# Nanobody replacements at the surface of a YolD-like protein

The target was a YolD-like family protein from Bacillales.

Target sequence: MAEYVKLLNDLNKDYYRQLKPILDEYQLEEFEDKIHTAMEFASPVMFTVWEDGFDWEYTGMIHRLDPLTKMIHLELENEKGHIIRVKFEDIVGVEVRE

Starting nanobody: QVQLQESGGGLVQAGDSLRLSCAASGRTSDIYRMGWFRQAPGKEREFVAGIHWDGGETHYADFVKGRFTISRDNVKNTVYLQMNSLKPEDTAVYYCAAKAADTDDGDSDYERYWGQGTQVTVSS

Structure prediction before any mutation:
Amino acid sequence: MAEYVKLLNDLNKDYYRQLKPILDEYQLEEFEDKIHTAMEFASPVMFTVWEDGFDWEYTGMIHRLDPLTKMIHLELENEKGHIIRVKFEDIVGVEVRE
Amino acid sequence: QVQLQESGGGLVQAGDSLRLSCAASGRTSDIYRMGWFRQAPGKEREFVAGIHWDGGETHYADFVKGRFTISRDNVKNTVYLQMNSLKPEDTAVYYCAAKAADTDDGDSDYERYWGQGTQVTVSS
């Protein structure tokens, strides 16, 4: 019951551009594959992260996956030594570069 | 840690402009994003504007509609919110917020830092 009520509310909010994208199983599998590929080849990744009602883009090198906290540690490309933590649940886009 | 200090609030009339400032101190080299939120009496705190610290990406809430501009001064570790064409509905406490890189595993839940807030009151 609660899941269907949330779905209806999310659909109503899409009209205002501030609703979090809903990811299906295929998209989540695709993200996981891209993450593993980027780690295998040490490729930069652009993550699109849903925060504060907007998509924020962060580009960098995946430093570590943390399965206990369900976070990705990302070293920002333009801020050497800056490792930020991104919750996997907040990721709404993954693009491997180059 | 990071400390944030807002300034520039005050009482103005509708149509006036104000410029808010937020100075960051402490481990400011770890900051990667800053922004502004506001909270009117009886309402929830709401996002106003945000900016990547590297100067690229900005976002604004729909109610801003080009009236406010966020900017930063990396030398002073300060972000500004230029508020033009102020309306009585803009009356609120404005809070500066920062997100910082965290090198300690136990601090992930505290990565967003808040200032104490500055009051903006717009009279008709």
């Amino acid at each position: 019951m609660a899941e269907y009520v949330k779905l209806l509310n999310d659909l109503n909010k899409d009209y205002y551009r501030q609703l979090k994208p809903i990811l299906d199983e295929y998209q989540l599998e695709e993200f996981e594959d891209k993450i593993h590929t980027a780690m295998e080849f040490a490729s930069p990744v652009m993550f699109t992260v849903w925060e504060d009602g907007f998509d924020w883009e962060y580009t960098g090198m995946i430093h570590r996956l943390d399965p206990l906290t369900k976070m990705i540690h990302l070293e920002l490309e333009n801020e050497k030594g800056h490792i930020i933590r991104v919750k996997f649940e907040d990721i709404v886009g993954v693009e491997v570069r180059e | 840690q990071v400390q944030l200090q807002e300034s520039g609030g005050g009482l103005v009339q509708a149509g006036d402009s104000l410029r808010l400032s937020c100075a960051a101190s402490g481990r400011t080299s770890d900051i990667y994003r800053m922004g502004w939120f506001r909270q009117a009496p009886g309402k929830e705190r709401e996002f106003v504007a945000g900016i990547h610290w590297d100067g690229g990406e900005t976002h604004y809430a729909d109610f801003v509609k080009g009236r406010f501009t966020i900017s930063r001064d990396n030398v002073k570790n300060t972000v500004y919110l230029q508020m033009n064409s102020l309306k009585p509905e803009d009356t609120a406490v404005y809070y500066c917020a920062a997100k910082a890189a965290d090198t300690d595993d136990g601090d992930s839940d505290y990565e967003r830092y808040w200032g104490q807030g500055t009051q903006v009151t717009v009279s008709s």

All complexes described here were modeled, and the binding outcomes are predictions drawn from them, not measurements.

## CDR3 and the CDR1 tyrosine

The first design changed binder Asp102 to Ile (numbering runs sequentially along each chain). This CDR3 aspartate had only grazed target Ile83 and Arg85. Predicted binding was stronger, and the design became the template, the best so far and the basis for further replacements. Ile102 lay against both residues and made a main-chain hydrogen bond with the backbone of Ile83. A branched, nonpolar side chain probably suited this strand better than a carboxylate. Elsewhere, binder Asp54 gained a hydrogen bond to target Asn78, and binder Asp104 a salt bridge to target Arg64.

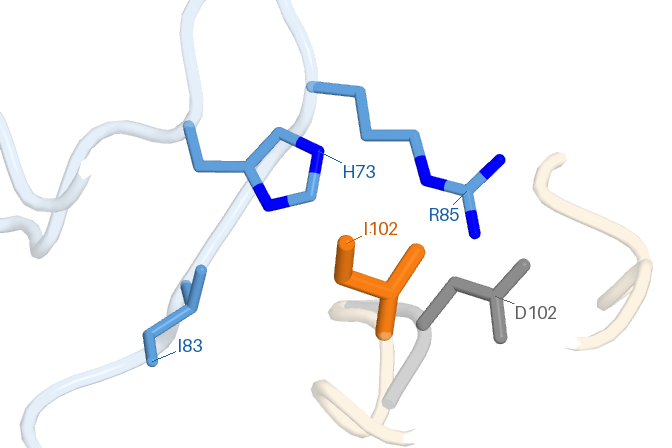
Binder Asp102 to Ile, with the old side chain gray, the new one orange, and target His73, Ile83 and Arg85 blue. The close-ups each come from a single predicted structure, whose polar contacts are dashed; some don't hold up in repeat predictions, and the text doesn't count them.

Binder Arg112, also in CDR3, formed salt bridges with target Glu51 and Asp52. Changing Arg112 to Phe made predicted binding much weaker, and the template was kept. The variant could not be placed reliably on the target, plausibly because a neutral ring left the two carboxylates short of a positive partner.

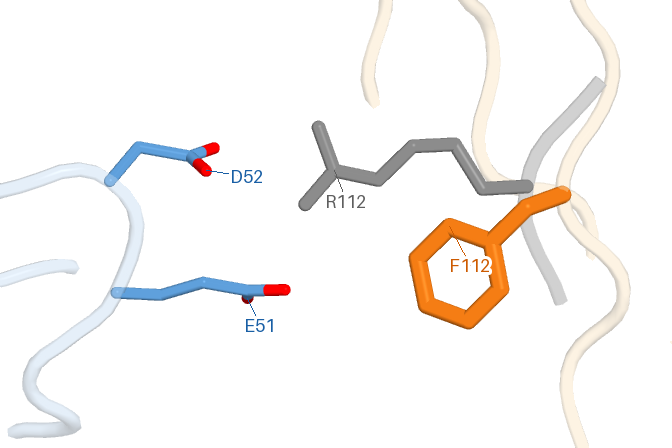
Binder Arg112 to Phe, overlaid on the template's pose beside target Glu51 and Asp52.

The next design combined binder Tyr32 to Arg with Asp104 to Glu. The CDR1 tyrosine rested on target Tyr58, Leu76 and Ile84, while the CDR3 aspartate hydrogen-bonded to target His63 and His73 and paired with Arg64. The result was far weaker predicted binding, and neither replacement was retained. No dependable arrangement emerged. Putting a charge on a hydrophobic patch may have been costly, but the two effects could not be separated.

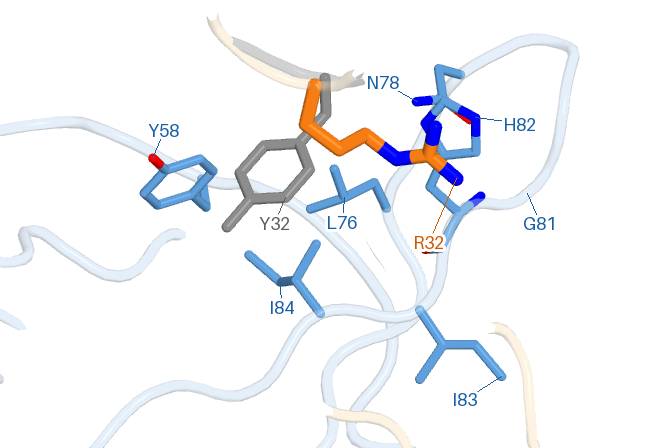
Binder Tyr32 to Arg, overlaid on the template's pose among target residues including Tyr58, Leu76 and Ile84.

## CDR2 and CDR1, around target Trp56 and His82

In CDR2, binder Glu57 was changed to Gln. The glutamate touched target Trp56 and hydrogen-bonded to the backbone of the target's own Glu57, bringing two negative charges close together. Predicted binding grew stronger, making this the new template. Gln57 kept that hydrogen bond and lay against target Glu57, suggesting that the amide relieved repulsion while preserving shape and polarity. Binder Ser108 also gained a backbone hydrogen bond to target Arg85, while the links to target Asn78 and Arg64 disappeared.

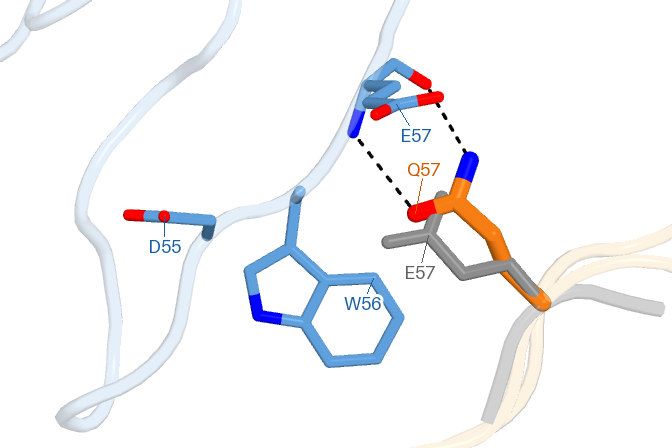
Binder Glu57 to Gln, alongside target Asp55, Trp56 and Glu57.

Binder Asp30 to Ser altered a CDR1 residue that only brushed target His82. This design had weaker predicted binding and was set aside. Serine's contact with His82 was just as marginal, and binder Tyr32 picked up a contact with target Leu76, so the contacts did not explain the decline.

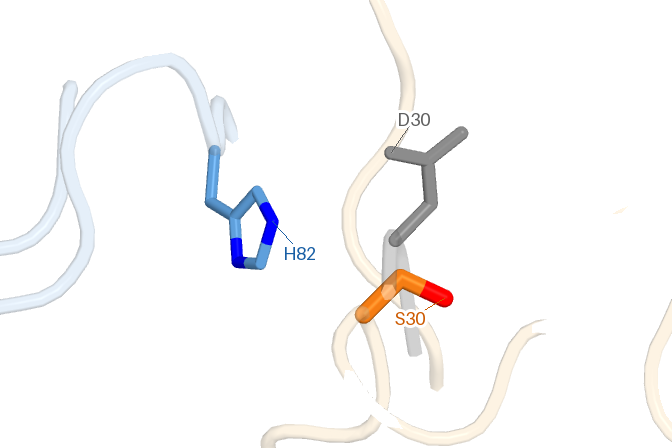
Binder Asp30 to Ser, near target His82.

Binder Tyr32, whose ring in this template lay on target Tyr58 and Ile84, was then changed to Met. Predicted binding became much weaker, so the tyrosine stayed. Methionine reached the same two residues, but the nanobody shifted. Binder Ile31, Arg33 and His52 gained contacts, whereas binder Phe47 lost target Asp52 and Trp56, and binder Ala101 lost target His82. The rigid ring may have seated the interface in a way a flexible chain could not.

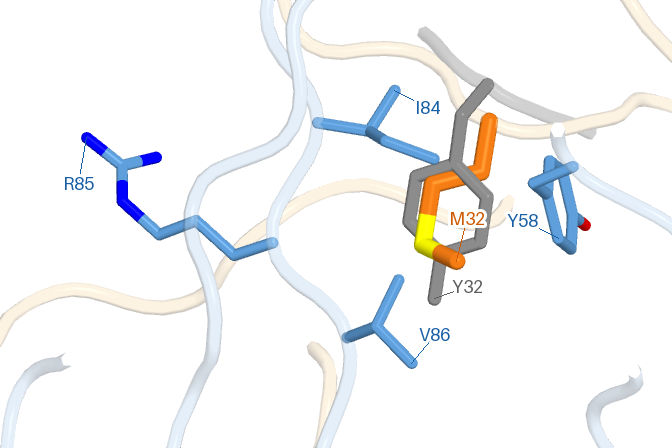
Binder Tyr32 to Met, with the template overlaid on the new pose near target Tyr58, Ile84, Arg85 and Val86.

Back in CDR2, binder His59 to Trp replaced a ring that contacted target Phe54 and Trp56 and hydrogen-bonded to the backbone of Asp55. Binding was predicted to be far weaker, and the template stood. Modeling gave no trustworthy placement; the larger indole was probably too bulky for the space beside the target's aromatic rings.

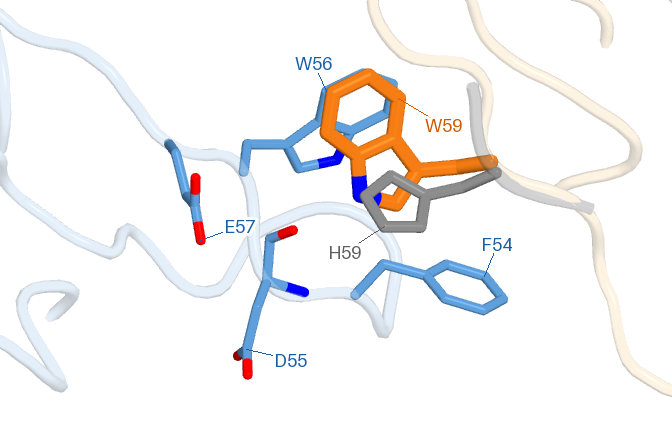
Binder His59 to Trp, overlaid on the template's pose by target Phe54, Asp55, Trp56 and Glu57.

Another design paired binder Asp30 to Ser with His59 to Leu. The aspartate skimmed target His82, and the histidine met target Phe54, Trp56 and the Asp55 backbone. Together they gave stronger predicted binding, and both replacements entered the template.

Ser30 still only skimmed His82, while Leu59 kept just the Trp56 contact. Binder Gln57 gained contact with target Trp56 and a hydrogen bond to the Asp55 backbone, binder Tyr32 reached target Leu76, and binder Ser108 lost its bond to target Arg85. Since Ser30 alone had been unfavorable, leucine was the likely source of the gain. It may have offered Trp56 a compact nonpolar partner while letting Gln57 take over the backbone bond.

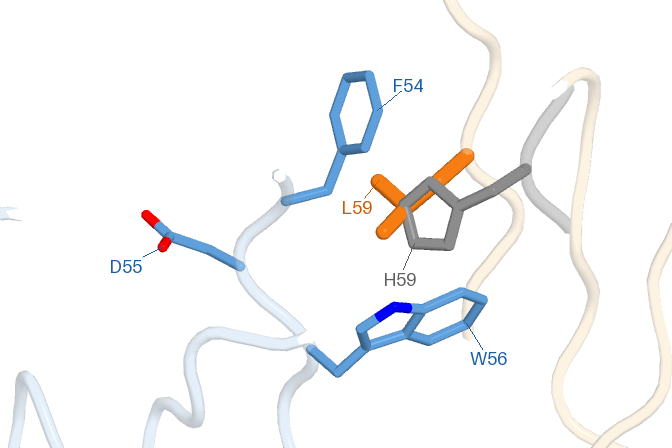
Binder His59 to Leu, next to target Phe54, Asp55 and Trp56.

## The target's acidic pair and aromatic strand

Binder Arg33 in CDR1 formed salt bridges with target Glu51 and Asp52, leaned on Trp56 and hydrogen-bonded to Tyr58. With Arg33 to Tyr, predicted binding was much weaker, and the arginine was retained. The complex had no well-defined geometry. Tyrosine can stack and form hydrogen bonds, but presumably could not replace a positive charge at the acidic pair.

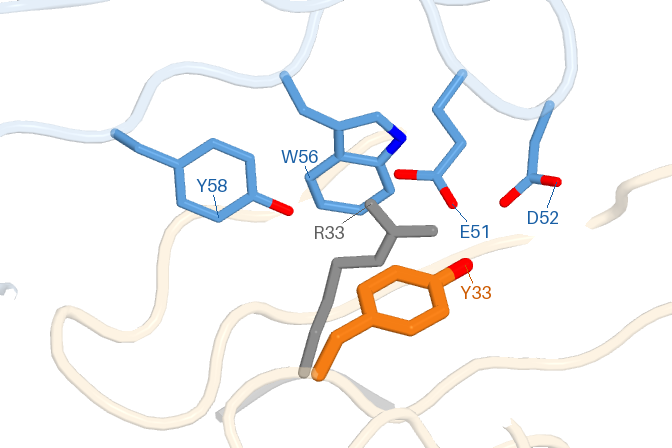
Binder Arg33 to Tyr, overlaid on the template's pose with target Glu51, Asp52, Trp56 and Tyr58.

Binder Gln57 to Tyr exchanged an amide that hydrogen-bonded to the backbones of target Asp55 and Glu57 and lay against Trp56 and Glu57. Far weaker predicted binding left the template unchanged. Tyrosine preserved the packing and the Asp55 bond but lost the Glu57 bond, and binder Asp54 came close to the like-charged target Glu79. Neutrality alone was apparently insufficient here; glutamine's slim shape and hydrogen bonding probably mattered too.

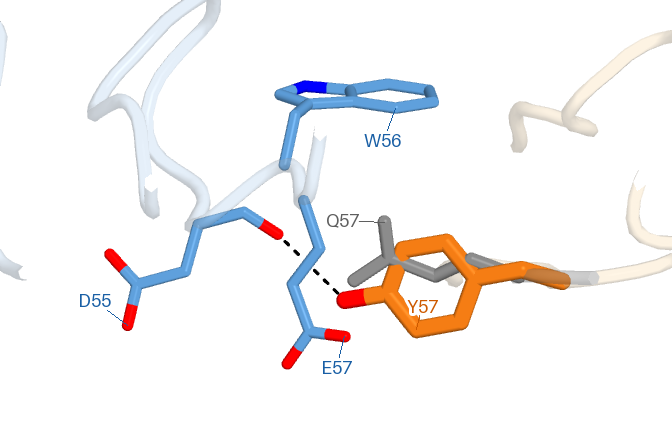
Binder Gln57 to Tyr, with the template overlaid on the new pose beside target Asp55, Trp56 and Glu57.

Nearby in CDR2, binder His52 sat against target Trp56 and Tyr58 and hydrogen-bonded to the backbone of target Glu57. Changing His52 to Phe gave much weaker predicted binding and was not carried forward. Phenylalanine kept both aromatic contacts and reached target Glu79, but lacked the hydrogen bond. Binder Asp54 met Glu79 too, gaining a backbone hydrogen bond but bringing like charges together. Binder Gln57 lost target Asp55 and Trp56, and binder Phe47 lost target Asp52. Histidine's polar ring may have helped keep CDR2 aligned with the strand.

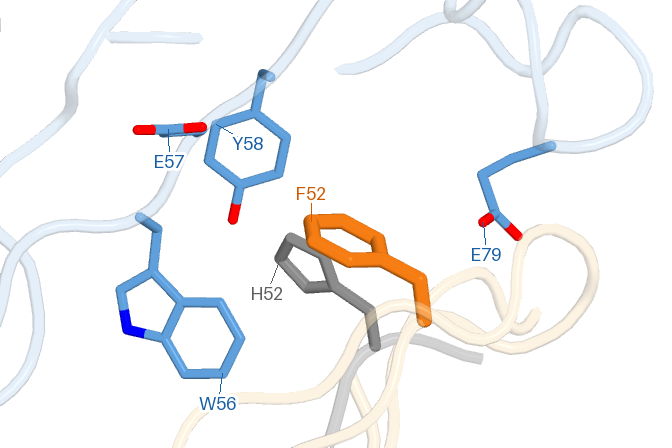
Binder His52 to Phe, among target Trp56, Glu57, Tyr58 and Glu79.

Binder Gly50 to Met and Glu111 to Lys came together. The CDR2 glycine scarcely reached target Trp56, and the CDR3 glutamate lay against target Arg85 in a salt bridge. Predicted binding was far weaker, and both were dropped. No credible placement was found. Methionine could have crowded Trp56, and lysine could have repelled Arg85, but neither was tested alone.

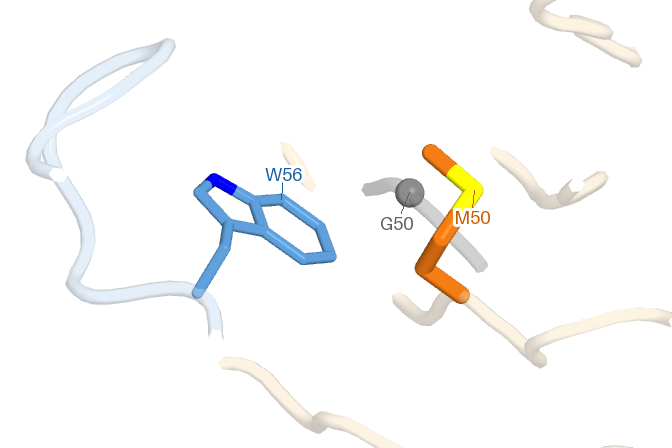
Binder Gly50 to Met, beside target Trp56.

## The His82 loop and the hydrophobic contacts

Binder Ser30, in glancing contact with target His82, was next changed to Gln. Predicted binding turned out much weaker, so serine remained. Glutamine found no lasting partner and the nanobody shifted, separating binder Ile102 from target His73 and breaking the salt bridge between binder Glu111 and target Arg85. The local contacts did not reveal why so peripheral a residue had this effect.

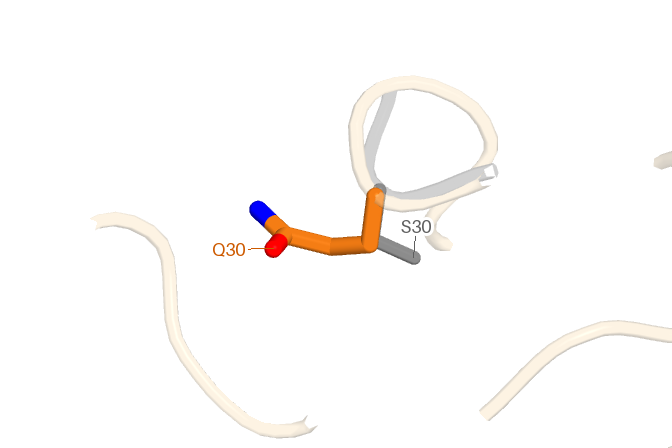
Binder Ser30 to Gln, with the template overlaid on the new pose and no target residue near enough to draw.

Binder Tyr32 to Met was tried again in the current template, where the ring touched target Tyr58, Leu76, His82 and Ile84. It produced far weaker predicted binding and was discarded. This time the nanobody's position was unresolved, consistent with a patch that needed a broad aromatic face more than a merely hydrophobic chain.

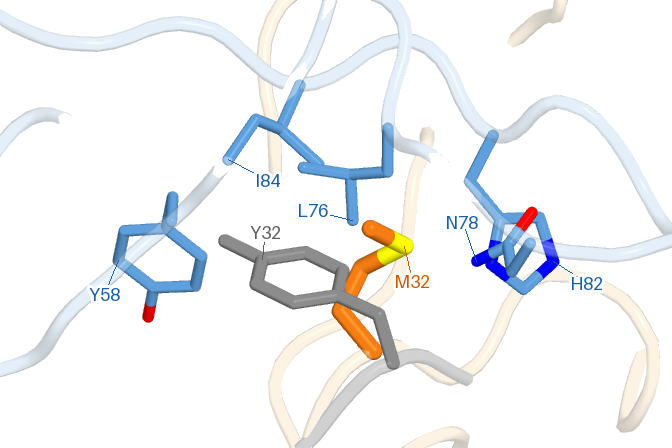
Binder Tyr32 to Met, overlaid on the template's pose amid target Tyr58, Leu76, Asn78, His82 and Ile84.

Binder Leu59 to Ser replaced a side chain resting on target Trp56. Binding was predicted to be much weaker, and leucine was kept. The model settled on no reliable complex. Serine was probably too small and polar to cover the indole, which, with the histidine and tryptophan results, suggested a preference for moderate nonpolar bulk.

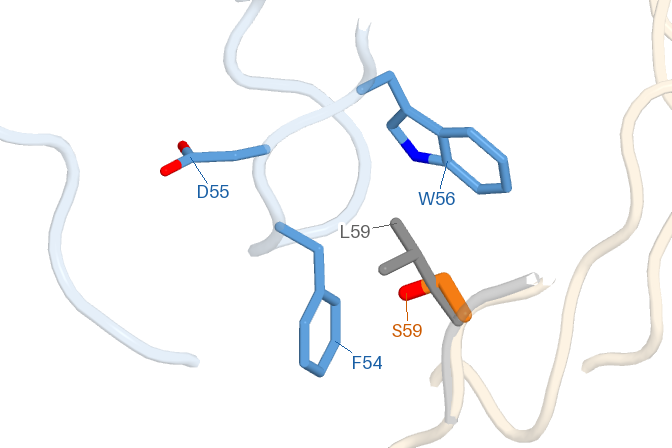
Binder Leu59 to Ser, overlaid on the template's pose near target Phe54, Asp55 and Trp56.

In CDR3, binder Ala101 nestled against target His82. The replacement Ala101 to Ile made predicted binding far weaker and was not adopted. With no convincing placement to inspect, a reasonable guess was that the branched side chain overfilled a space suited to a methyl group.

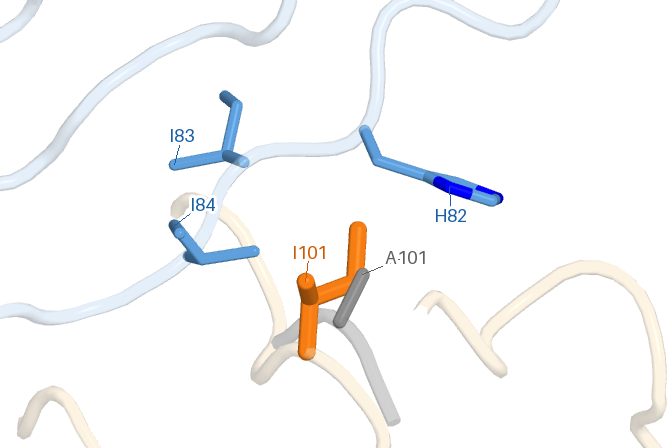
Binder Ala101 to Ile, overlaid on the template's pose by target His82, Ile83 and Ile84.

## The whole interface

The best design carried binder Asp30 to Ser, Glu57 to Gln, His59 to Leu and Asp102 to Ile. Its predicted binding was far stronger than that of the starting nanobody, and its interface was modeled with moderate confidence.

Final nanobody: QVQLQESGGGLVQAGDSLRLSCAASGRTSSIYRMGWFRQAPGKEREFVAGIHWDGGQTLYADFVKGRFTISRDNVKNTVYLQMNSLKPEDTAVYYCAAKAAITDDGDSDYERYWGQGTQVTVSS

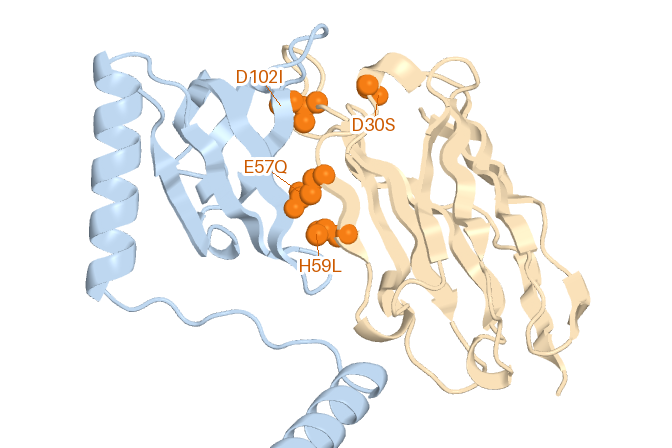
The final complex, with the target pale blue, the binder pale orange and the side chains that differ from the start as orange spheres.

Along the target strand from Phe54 to Tyr58, the predictions favored nonpolar packing combined with hydrogen bonds to the backbone. The binder supplied a polar ring at His52, a neutral amide at Gln57 and a medium-sized hydrophobe at Leu59, with framework Phe47 alongside. Around target His82 to Arg85, they favored an aromatic binder Tyr32, a small Ala101 and a branched, nonpolar Ile102.

They also favored complementary charges, with binder Arg33 and Arg112 facing target Glu51 and Asp52. Binder Lys99 paired with target Glu51 and binder Glu111 with target Arg85, although neither contribution was isolated.

The replacements to avoid, by these predictions, were those that traded either arginine for an aromatic ring, removed the ring at binder position 32 or the hydrogen bond at 52, added bulk at 57 or 101, or made 59 very large or very small. An acidic side chain facing target Glu57 was also disfavored. Binder position 30 called for caution despite its scant contact, since serine was carried forward only in company with Leu59, and glutamine there made predicted binding much weaker.